The target is an ATPase from Mycobacteriaceae.

Target sequence: MVDKSGRPVRTGPERIRKLAKAALNADVTVEQVDTILEGLSETLEDLNNSTGNLDATLERFNDTISRIDELAPRLIGVVDRLEGIVTRVERIVGIGESVILPLGVAEHAIRGALDRVRRTTGL

Starting binder sequence: GEGGEEEGEEELRRKRRDLRRVRRSQRELKEARAVLKRRADVLKQAKDAGASPEEIFAALRAVGESAMVVDELQMQVDRDFARFMS

Here is the predicted structure of the unmutated complex.
């Protein structure tokens, strides 16, 4: 019962240090042991509550970082799919060009189609 | 872009490393508190049973030593957490 109404023990770390010094004091009497045990019980209860809050906070951080870690493979997958799309577009353009080069007459029809594709897609 | 991606990856690796350190020191602190609790229980039982003053003071010394370990580990957790948050 560190503070049923705001008792003057103001800092948890100082309390554990003070209790440790009291327990290690060569002049401690058997009667003072009860006082030390009461102070220790109050301090451990307060520290246990603080530990629960910190544990929950650390768990949330760990989950957040794990979710960020999972994003990397998904982003790589998106890049791979985009590269595949670009490759398919390049093949379509290359097929049109290879047919045009050997046959001059067919070049005009294919080039007209490629121009429409370039204007429409901004390629 | 490429520079920004490397800085983000380094920051994430640093945060993960610091988080593992905080989680480890917090675990050590919790273990030390458990030892302290057990030693306090032994002291209480010895006093309630009317054990000799020698036995009581030996148990009290064990409590004090464990309390010092808890204090040191609490300071370590505080430092590790501050690093993680910086």
């Amino acid at each position: 019962m560190v503070d049923k109404s705001g008792r003057p023990v103001r800092t948890g770390p100082e309390r554990i240090r003070k209790l440790a010094k009291a327990a290690l004091n060569a002049d401690v009497t058997v009667e003072q042991v009860d006082t030390i045990l009461e102070g220790l019980s109050e301090t451990l209860e307060d520290l246990n509550n603080s530990t629960g809050n910190l544990d929950a906070t650390l768990e949330r951080f760990n989950d957040t970082i794990s979710r960020i870690d999972e994003l990397a493979p998904r982003l790589i997958g998106v890049v791979d799919r985009l590269e595949g799309i670009v490759t398919r577009v390049e093949r379509i353009v290359g097929i049109g060009e290879s047919v045009i080069l050997p046959l001059g007459v067919a070049e005009h029809a294919i080039r007209g189609a490629l121009d429409r594709v370039r204007r429409t897609t901004g390629l | 872009g490429e520079g920004g991606e490397e800085e983000g990856e380094e920051e994430l690796r640093r945060k993960r490393r610091d988080l593992r350190r905080v989680r480890r020191s917090q675990r050590e602190l919790k273990e030390a508190r458990a030892v302290l609790k057990r030693r306090a229980d032994v002291l209480k039982q010895a006093k309630d049973a009317g054990a000799s003053p020698e036995e009581i003071f030996a148990a009290l010394r064990a409590v004090g030593e464990s309390a010092m370990v808890v204090d040191e580990l609490q300071m370590q957790v505080d430092r590790d957490f501050a690093r993680f948050m910086s």

All structures and binding changes here are computed predictions, not laboratory observations.

## Round 1

Are the binder edits p.Leu36Ile and p.Ala67Val tolerated without loss of affinity? Leu36 rests against target Leu40 and Leu44, and Ala67 against target Ala20.

Result: No, predicted affinity falls, and the starting design remains the reference. The complex cannot be placed reliably, so contacts offer no explanation. Both new side chains branch near the backbone, which may fit these helices poorly.

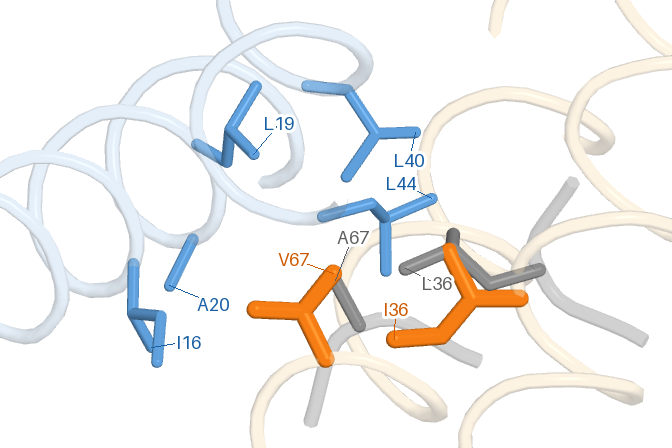
Edits p.Leu36Ile and p.Ala67Val near target Ala20, Leu40 and Leu44, with old side chains gray, new ones orange and target residues blue. Here and below, any dashes link polar atoms that lie close in one sampled model; a bond that most other predictions lack is treated as absent in the text.

## Round 2

How do p.Lys47Ile and p.Leu60Val affect binding strength? Lys47 touches target Val30 and Val33 and forms a salt bridge with Asp34. Leu60 meets target Ala23, Val28 and Ile36.

Result: Predicted binding strength drops sharply, with no dependable bound arrangement. Isoleucine cannot form the salt bridge and valine has less reach than leucine; either could matter.

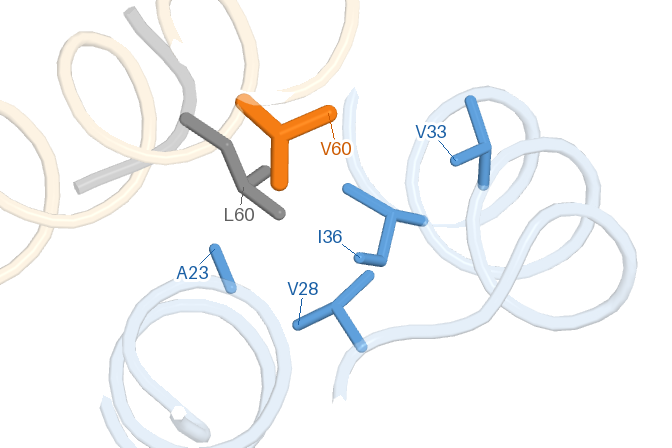
Edit p.Leu60Val beside target Ala23, Val28 and Ile36.

## Round 3

Could p.Arg33Phe and p.Gly64Val tighten the binder's hold? Arg33 touches target Leu47 and hydrogen-bonds to its backbone and to Thr51. Gly64 grazes target Ala20, Ala23 and Leu24.

Result: No, the modelled hold stays similar, and the reference stands. Phe33 lies against target Leu44, Leu47 and Asn48, and Val64 against target Ala20 and Leu24. New nonpolar contact may offset the lost hydrogen bonds.

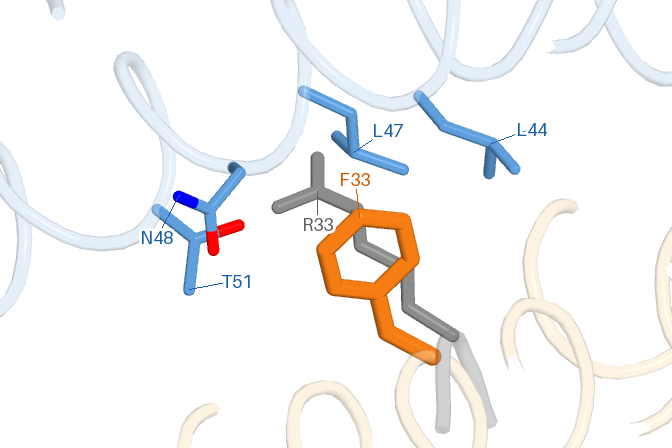
Edit p.Arg33Phe with target Leu44, Leu47, Asn48 and Thr51.

## Round 4

Would a variant with p.Phe57Lys and p.Gln74Ser lose grip? Phe57 covers target Val28, Thr29 and Val30, while Gln74 only brushes target Leu47.

Result: No, its predicted grip tightens, and it becomes the reference. Lys57 finds no lasting partner and Ser74 still only brushes target Leu47, so their contacts do not explain the gain. Elsewhere, binder Gln26 gains contact with target Thr51 and binder Leu29 with target Leu47, suggesting a small shift in seating.

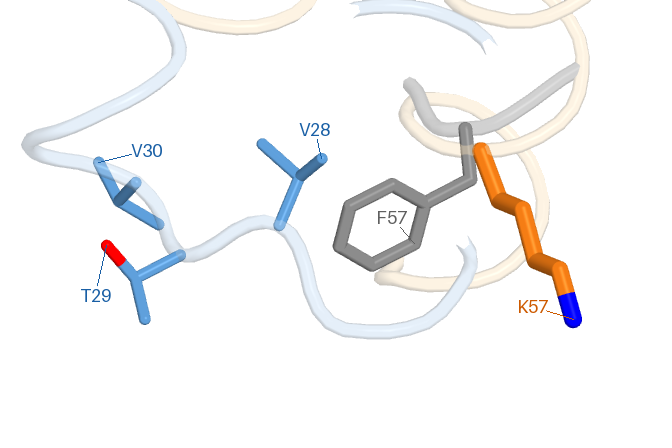
Edit p.Phe57Lys near target Val28, Thr29 and Val30.

## Round 5

Is the p.Arg23Tyr and p.Asp71Tyr variant affinity-enhancing, affinity-reducing or neutral? Arg23 touches target Leu58, hydrogen-bonds to Asn62 and pairs with Glu59. Asp71 touches target Ile16 and forms a salt bridge with Arg17.

Result: Strongly affinity-reducing, by prediction. Tyr23 keeps target Leu58 and hydrogen-bonds to Glu59 but loses Asn62. Tyr71 spreads over target Pro13, Ile16 and Arg17. Two salt bridges vanish together, and this round cannot tell whether either loss is responsible.

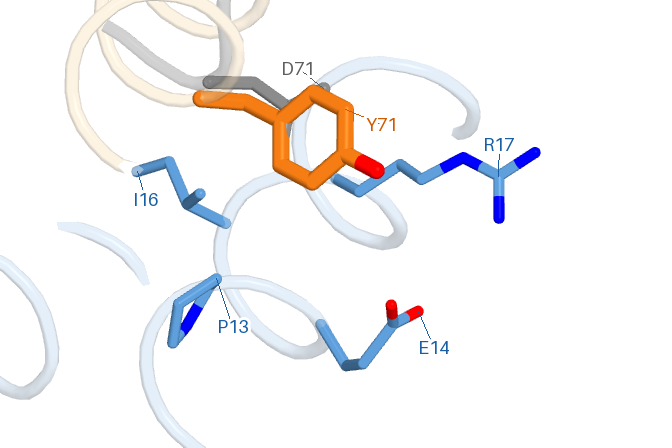
Edit p.Asp71Tyr with target Pro13, Ile16 and Arg17.

## Round 6

Are p.Gln26Lys and p.Leu43Tyr tolerated without loss of affinity? Gln26 touches target Leu54 and hydrogen-bonds to Asp55 and the Thr51 backbone. Leu43 sits against target Val33 and Leu37.

Result: No, much of the predicted affinity is lost, and the binder's placement is uncertain. Lysine may replace the amide poorly, or tyrosine may crowd a leucine-sized site.

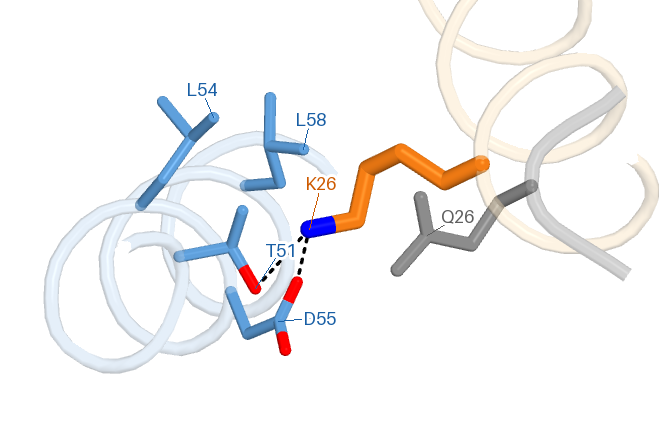
Edit p.Gln26Lys near target Thr51, Leu54 and Asp55.

## Round 7

What do p.Gly64Gln and p.Asp71Phe do to binding strength? Gly64 skims target Ala20, Ala23 and Leu24. Asp71 meets target Ile16 and pairs with Arg17.

Result: Computed binding strength decreases greatly, with no trustworthy complex. Glutamine may be too long and polar for a spot that accepted valine, though phenylalanine also removes a salt bridge.

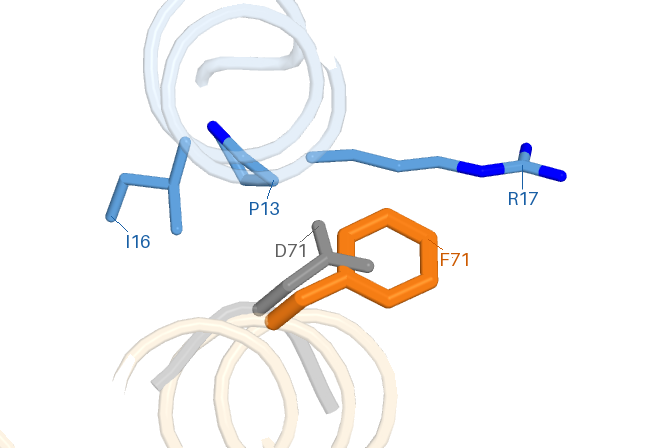
Edit p.Asp71Phe near target Pro13, Ile16 and Arg17.

## Round 8

Could p.Lys30Tyr and p.Leu60Gln give a tighter hold? Lys30 forms a salt bridge with target Asp55, and Leu60 nestles among target Ala23, Val28 and Ile36.

Result: No, the predicted hold is far looser, and how the chains meet is unclear. Losing a charge pair and putting an amide into a nonpolar patch are both plausible costs.

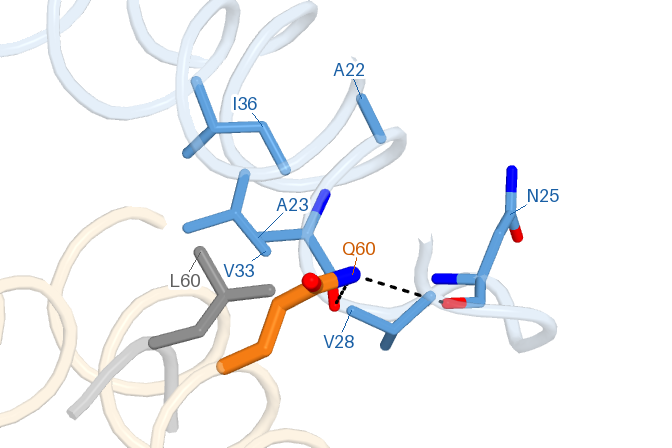
Edit p.Leu60Gln near target Ala23, Val28 and Ile36.

## Round 9

Would p.Gln26Asn with p.Asp71Tyr cost the binder grip? Gln26 contacts target Thr51 and Leu54, hydrogen-bonding to the Thr51 backbone and Asp55. Asp71 touches target Ile16 and pairs with Arg17.

Result: No, the modelled grip tightens, and this variant becomes the reference, retaining Lys57 and Ser74. Asn26 keeps the backbone bond and both contacts but releases target Asp55. Tyr71 covers target Pro13, Ile16 and Arg17, perhaps repaying the lost salt bridge with broader packing. Neither edit is isolated, but Tyr71's presence here casts suspicion on p.Arg23Tyr in round 5.

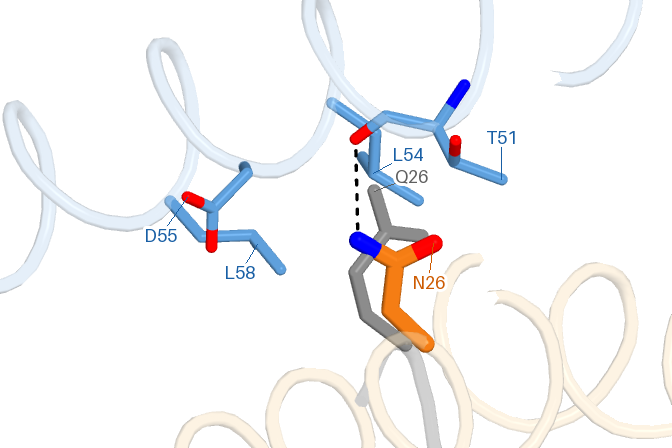
Edit p.Gln26Asn with target Thr51, Leu54 and Asp55.

## Round 10

Does combining p.Val22Thr and p.Phe84Leu enhance affinity, reduce it or leave it alone? Val22 contacts target Leu58, and Phe84 contacts target Phe61.

Result: The prediction is neutral, and the reference is kept. Both contacts survive, probably because threonine resembles valine in shape and leucine remains sizeable and hydrophobic.

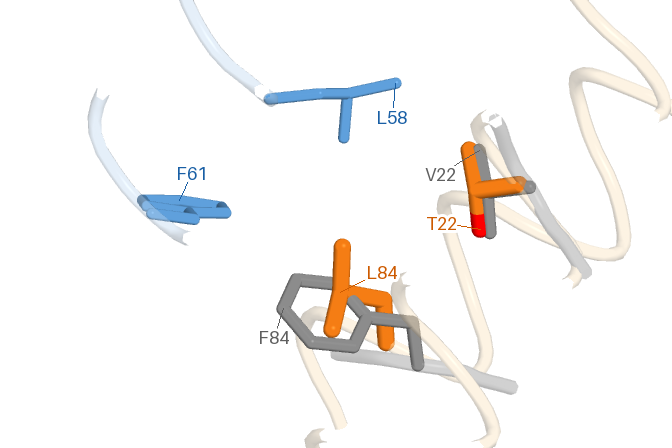
Edits p.Phe84Leu and p.Val22Thr with target Leu58 and Phe61.

## Round 11

Are p.Asn26Phe and p.Leu36Ile tolerated without loss of affinity? Asn26 touches target Thr51 and Leu54 and bonds to the Thr51 backbone. Leu36 meets target Leu40 and Leu44.

Result: No, predicted affinity falls steeply. Ile36 keeps both partners. Phe26 adds target Asp55 and Leu58 but lacks the hydrogen bond, and binder Leu29 and Lys30 lose target Thr51. The ring may displace its neighbors, although Ile36 also featured in round 1's decline.

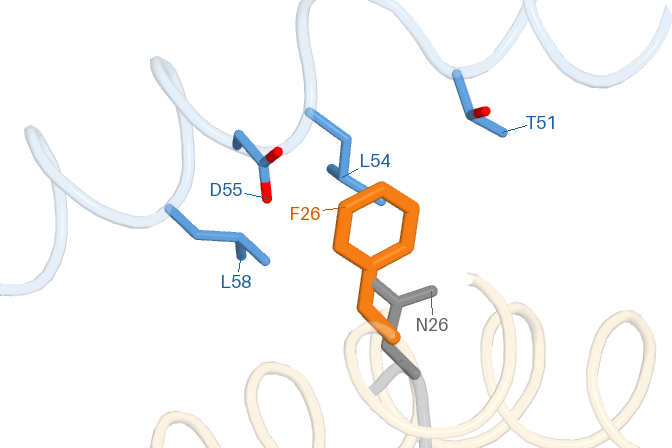
Edit p.Asn26Phe with target Thr51, Leu54, Asp55 and Leu58.

## Round 12

What is the impact of p.Leu29Tyr and p.Phe84Val on binding strength? Leu29 lies against target Leu47 and Thr51, and Phe84 against target Phe61.

Result: Predicted binding strength decreases. Val84 still reaches target Phe61, but Tyr29 scarcely meets target Leu47, and binder Asn26 loses target Thr51. The ring may fit poorly here, though the smaller valine could contribute.

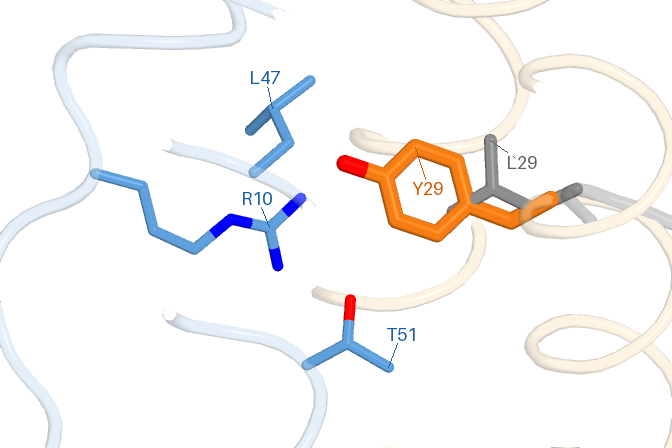
Edit p.Leu29Tyr near target Leu47 and Thr51.

## Round 13

Could p.Arg33Met and p.Pro53Glu tighten the hold? Arg33 runs along target Leu44, Leu47 and Asn48, hydrogen-bonding to the Leu44 backbone. Pro53 has no consistent partner.

Result: No, the computed hold is similar, so neither edit is retained. Met33 keeps all three packing partners, and Glu53 reaches target Val30. As in round 3, packing seems more important than charge at binder position 33.

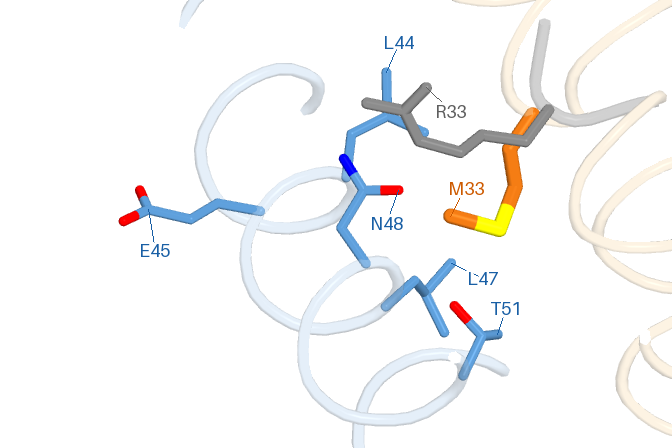
Edit p.Arg33Met with target Leu44, Leu47 and Asn48.

## Round 14

Would a binder carrying p.Leu29Trp and p.Tyr71Gln lose grip? Leu29 touches target Leu47 and Thr51, and Tyr71 covers target Pro13, Ile16 and Arg17.

Result: Yes, its predicted grip loosens greatly. Trp29 keeps only target Leu47, and Gln71 loses target Ile16. Binder Asn26 again leaves target Thr51, suggesting that rings at binder position 29 disturb this region.

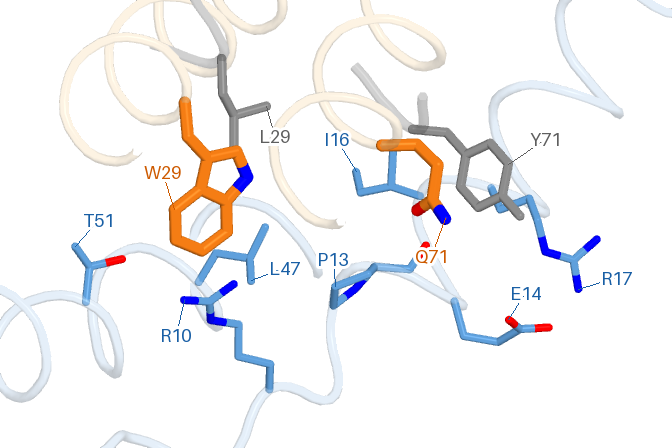
Edits p.Tyr71Gln and p.Leu29Trp with target Pro13, Ile16, Arg17, Leu47 and Thr51.

## Round 15

Is p.Arg33Met with p.Ala67Gln affinity-enhancing, affinity-reducing or neutral? Arg33 contacts target Leu44, Leu47 and Asn48, with a backbone bond to Leu44. Ala67 touches target Ala20.

Result: Affinity-reducing in the prediction. Met33 packs as before, while Gln67 reaches target Ile16, Leu19 and Ala20 and bonds to the Ala20 backbone. Since Met33 appeared in a neutral pair, glutamine is the likelier cause, perhaps through crowding despite its extra contacts.

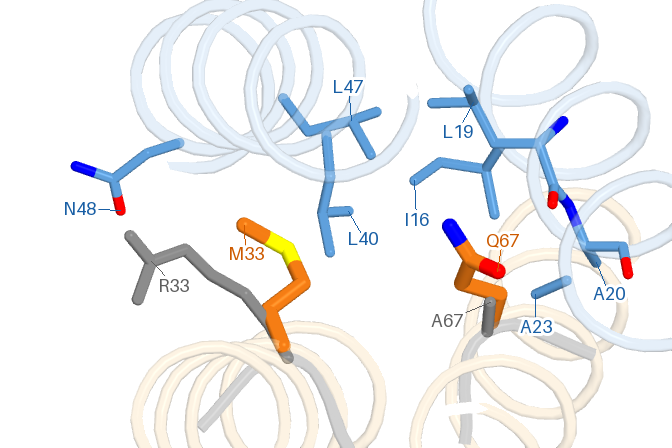
Edits p.Arg33Met and p.Ala67Gln with target Ile16, Leu19, Ala20, Leu47 and Asn48.

## Round 16

Are p.Lys47Met and p.Ala67Asn tolerated without loss of affinity? Lys47 touches target Val33 and pairs with Asp34. Ala67 faces target Ala20.

Result: No, a large loss is predicted, with no reliable binding geometry. Methionine removes the charge pair and asparagine enlarges a small contact residue, echoing earlier losses without separating the causes.

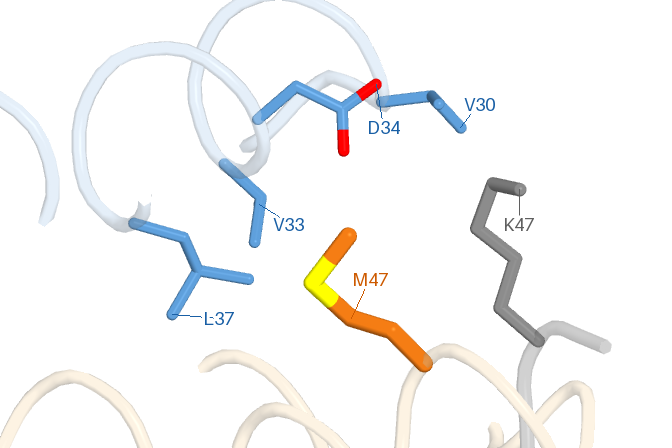
Edit p.Lys47Met near target Val33 and Asp34.

## Round 17

How do p.Val22Tyr and p.Val63Asn affect binding strength? Val22 touches target Leu58, while Val63 grazes target Ala23 and Leu40.

Result: Modelled binding strength drops heavily, and the complex is too uncertain to show why. Tyrosine may be too bulky, or asparagine too polar for its surroundings.

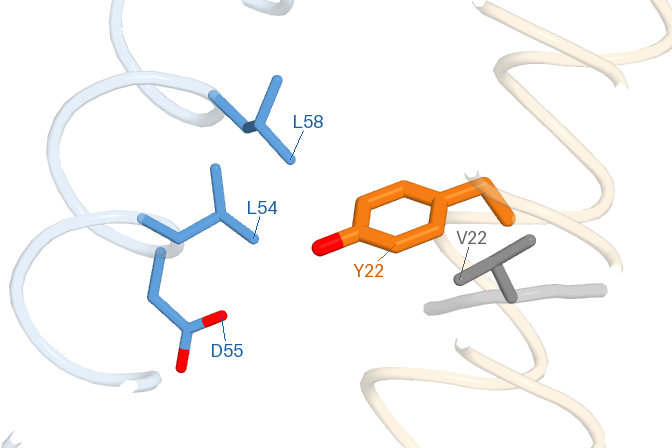
Edit p.Val22Tyr near target Leu54, Asp55 and Leu58.

## Round 18

Could p.Leu19Ile and p.Asp78Gly give a tighter hold? Leu19 spans target Leu58, Phe61 and Asn62, while Asp78 just brushes target Pro13.

Result: No, the predicted hold is looser. Ile19 retains only target Phe61, Gly78 has no stable partner, and binder Phe81 loses target Leu58. Packing appears thinner, and glycine may also destabilize its helix.

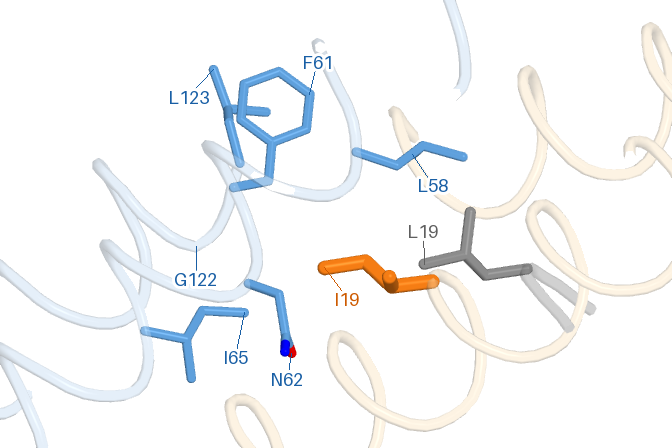
Edit p.Leu19Ile near target Leu58, Phe61 and Asn62.

## Round 19

Would a variant with p.Asn26Asp and p.Ala40Glu lose grip? Asn26 touches target Thr51 and Leu54 and bonds to the Thr51 backbone. Ala40 skims target Leu37 and Leu40.

Result: Yes, its computed grip loosens. Asp26 loses the backbone bond, touches target Leu58 and sits near target Asp55, where like charges probably repel. Glu40 brings charge against nonpolar target Leu37, another possible cost.

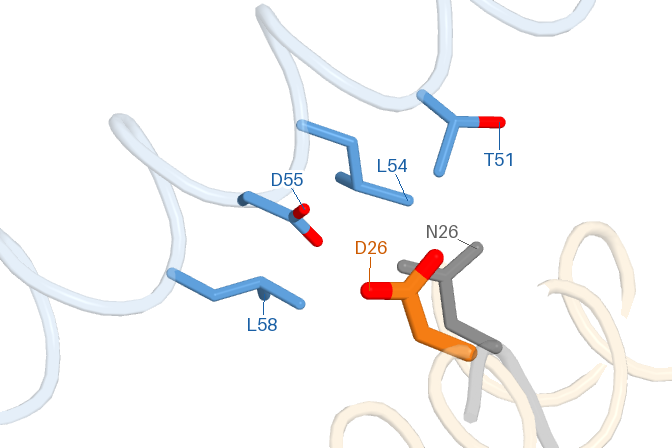
Edit p.Asn26Asp near target Thr51, Asp55 and Leu58.

## What the predictions favor

The best design comes from round 9 and carries p.Gln26Asn, p.Phe57Lys, p.Asp71Tyr and p.Gln74Ser. It is predicted to bind far better than the start, with a confidently modelled interface in which Lys57 bonds to the target Ala26 backbone and Ser74 touches target Pro13.

Final binder sequence: GEGGEEEGEEELRRKRRDLRRVRRSNRELKEARAVLKRRADVLKQAKDAGASPEEIKAALRAVGESAMVVYELSMQVDRDFARFMS

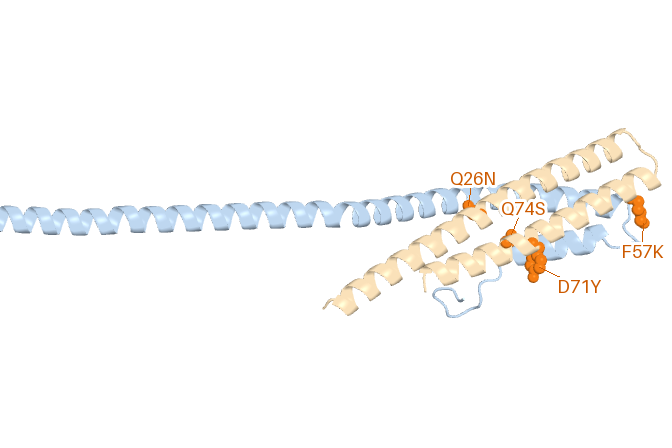
The whole final complex, target pale blue and binder pale orange, with side chains that differ from the start as orange spheres.

Because edits come in pairs, individual preferences remain inferences. The predictions favor two binder helices covering the target's hydrophobic stripe, with leucines at binder positions 19, 29, 36, 43 and 60. They favor a small neutral amide at 26 beside target Thr51, alanine at 67 opposite target Ala20, and tyrosine at 71 over target Pro13, Ile16 and Arg17. Binder Lys30 and Lys47 complement target Asp55 and Asp34, while binder Arg16, never edited, pairs with target Asp69. Binder Arg23 also seems worth keeping.

Binder position 33 appears to accept several large side chains, 84 accepts leucine, and 57 needs no ring. The predictions disfavor rings at binder positions 22, 26 and 29, negative charge near target Asp55, larger residues at 67, and polar groups in nonpolar patches. Extra contacts alone do not assure stronger predicted binding.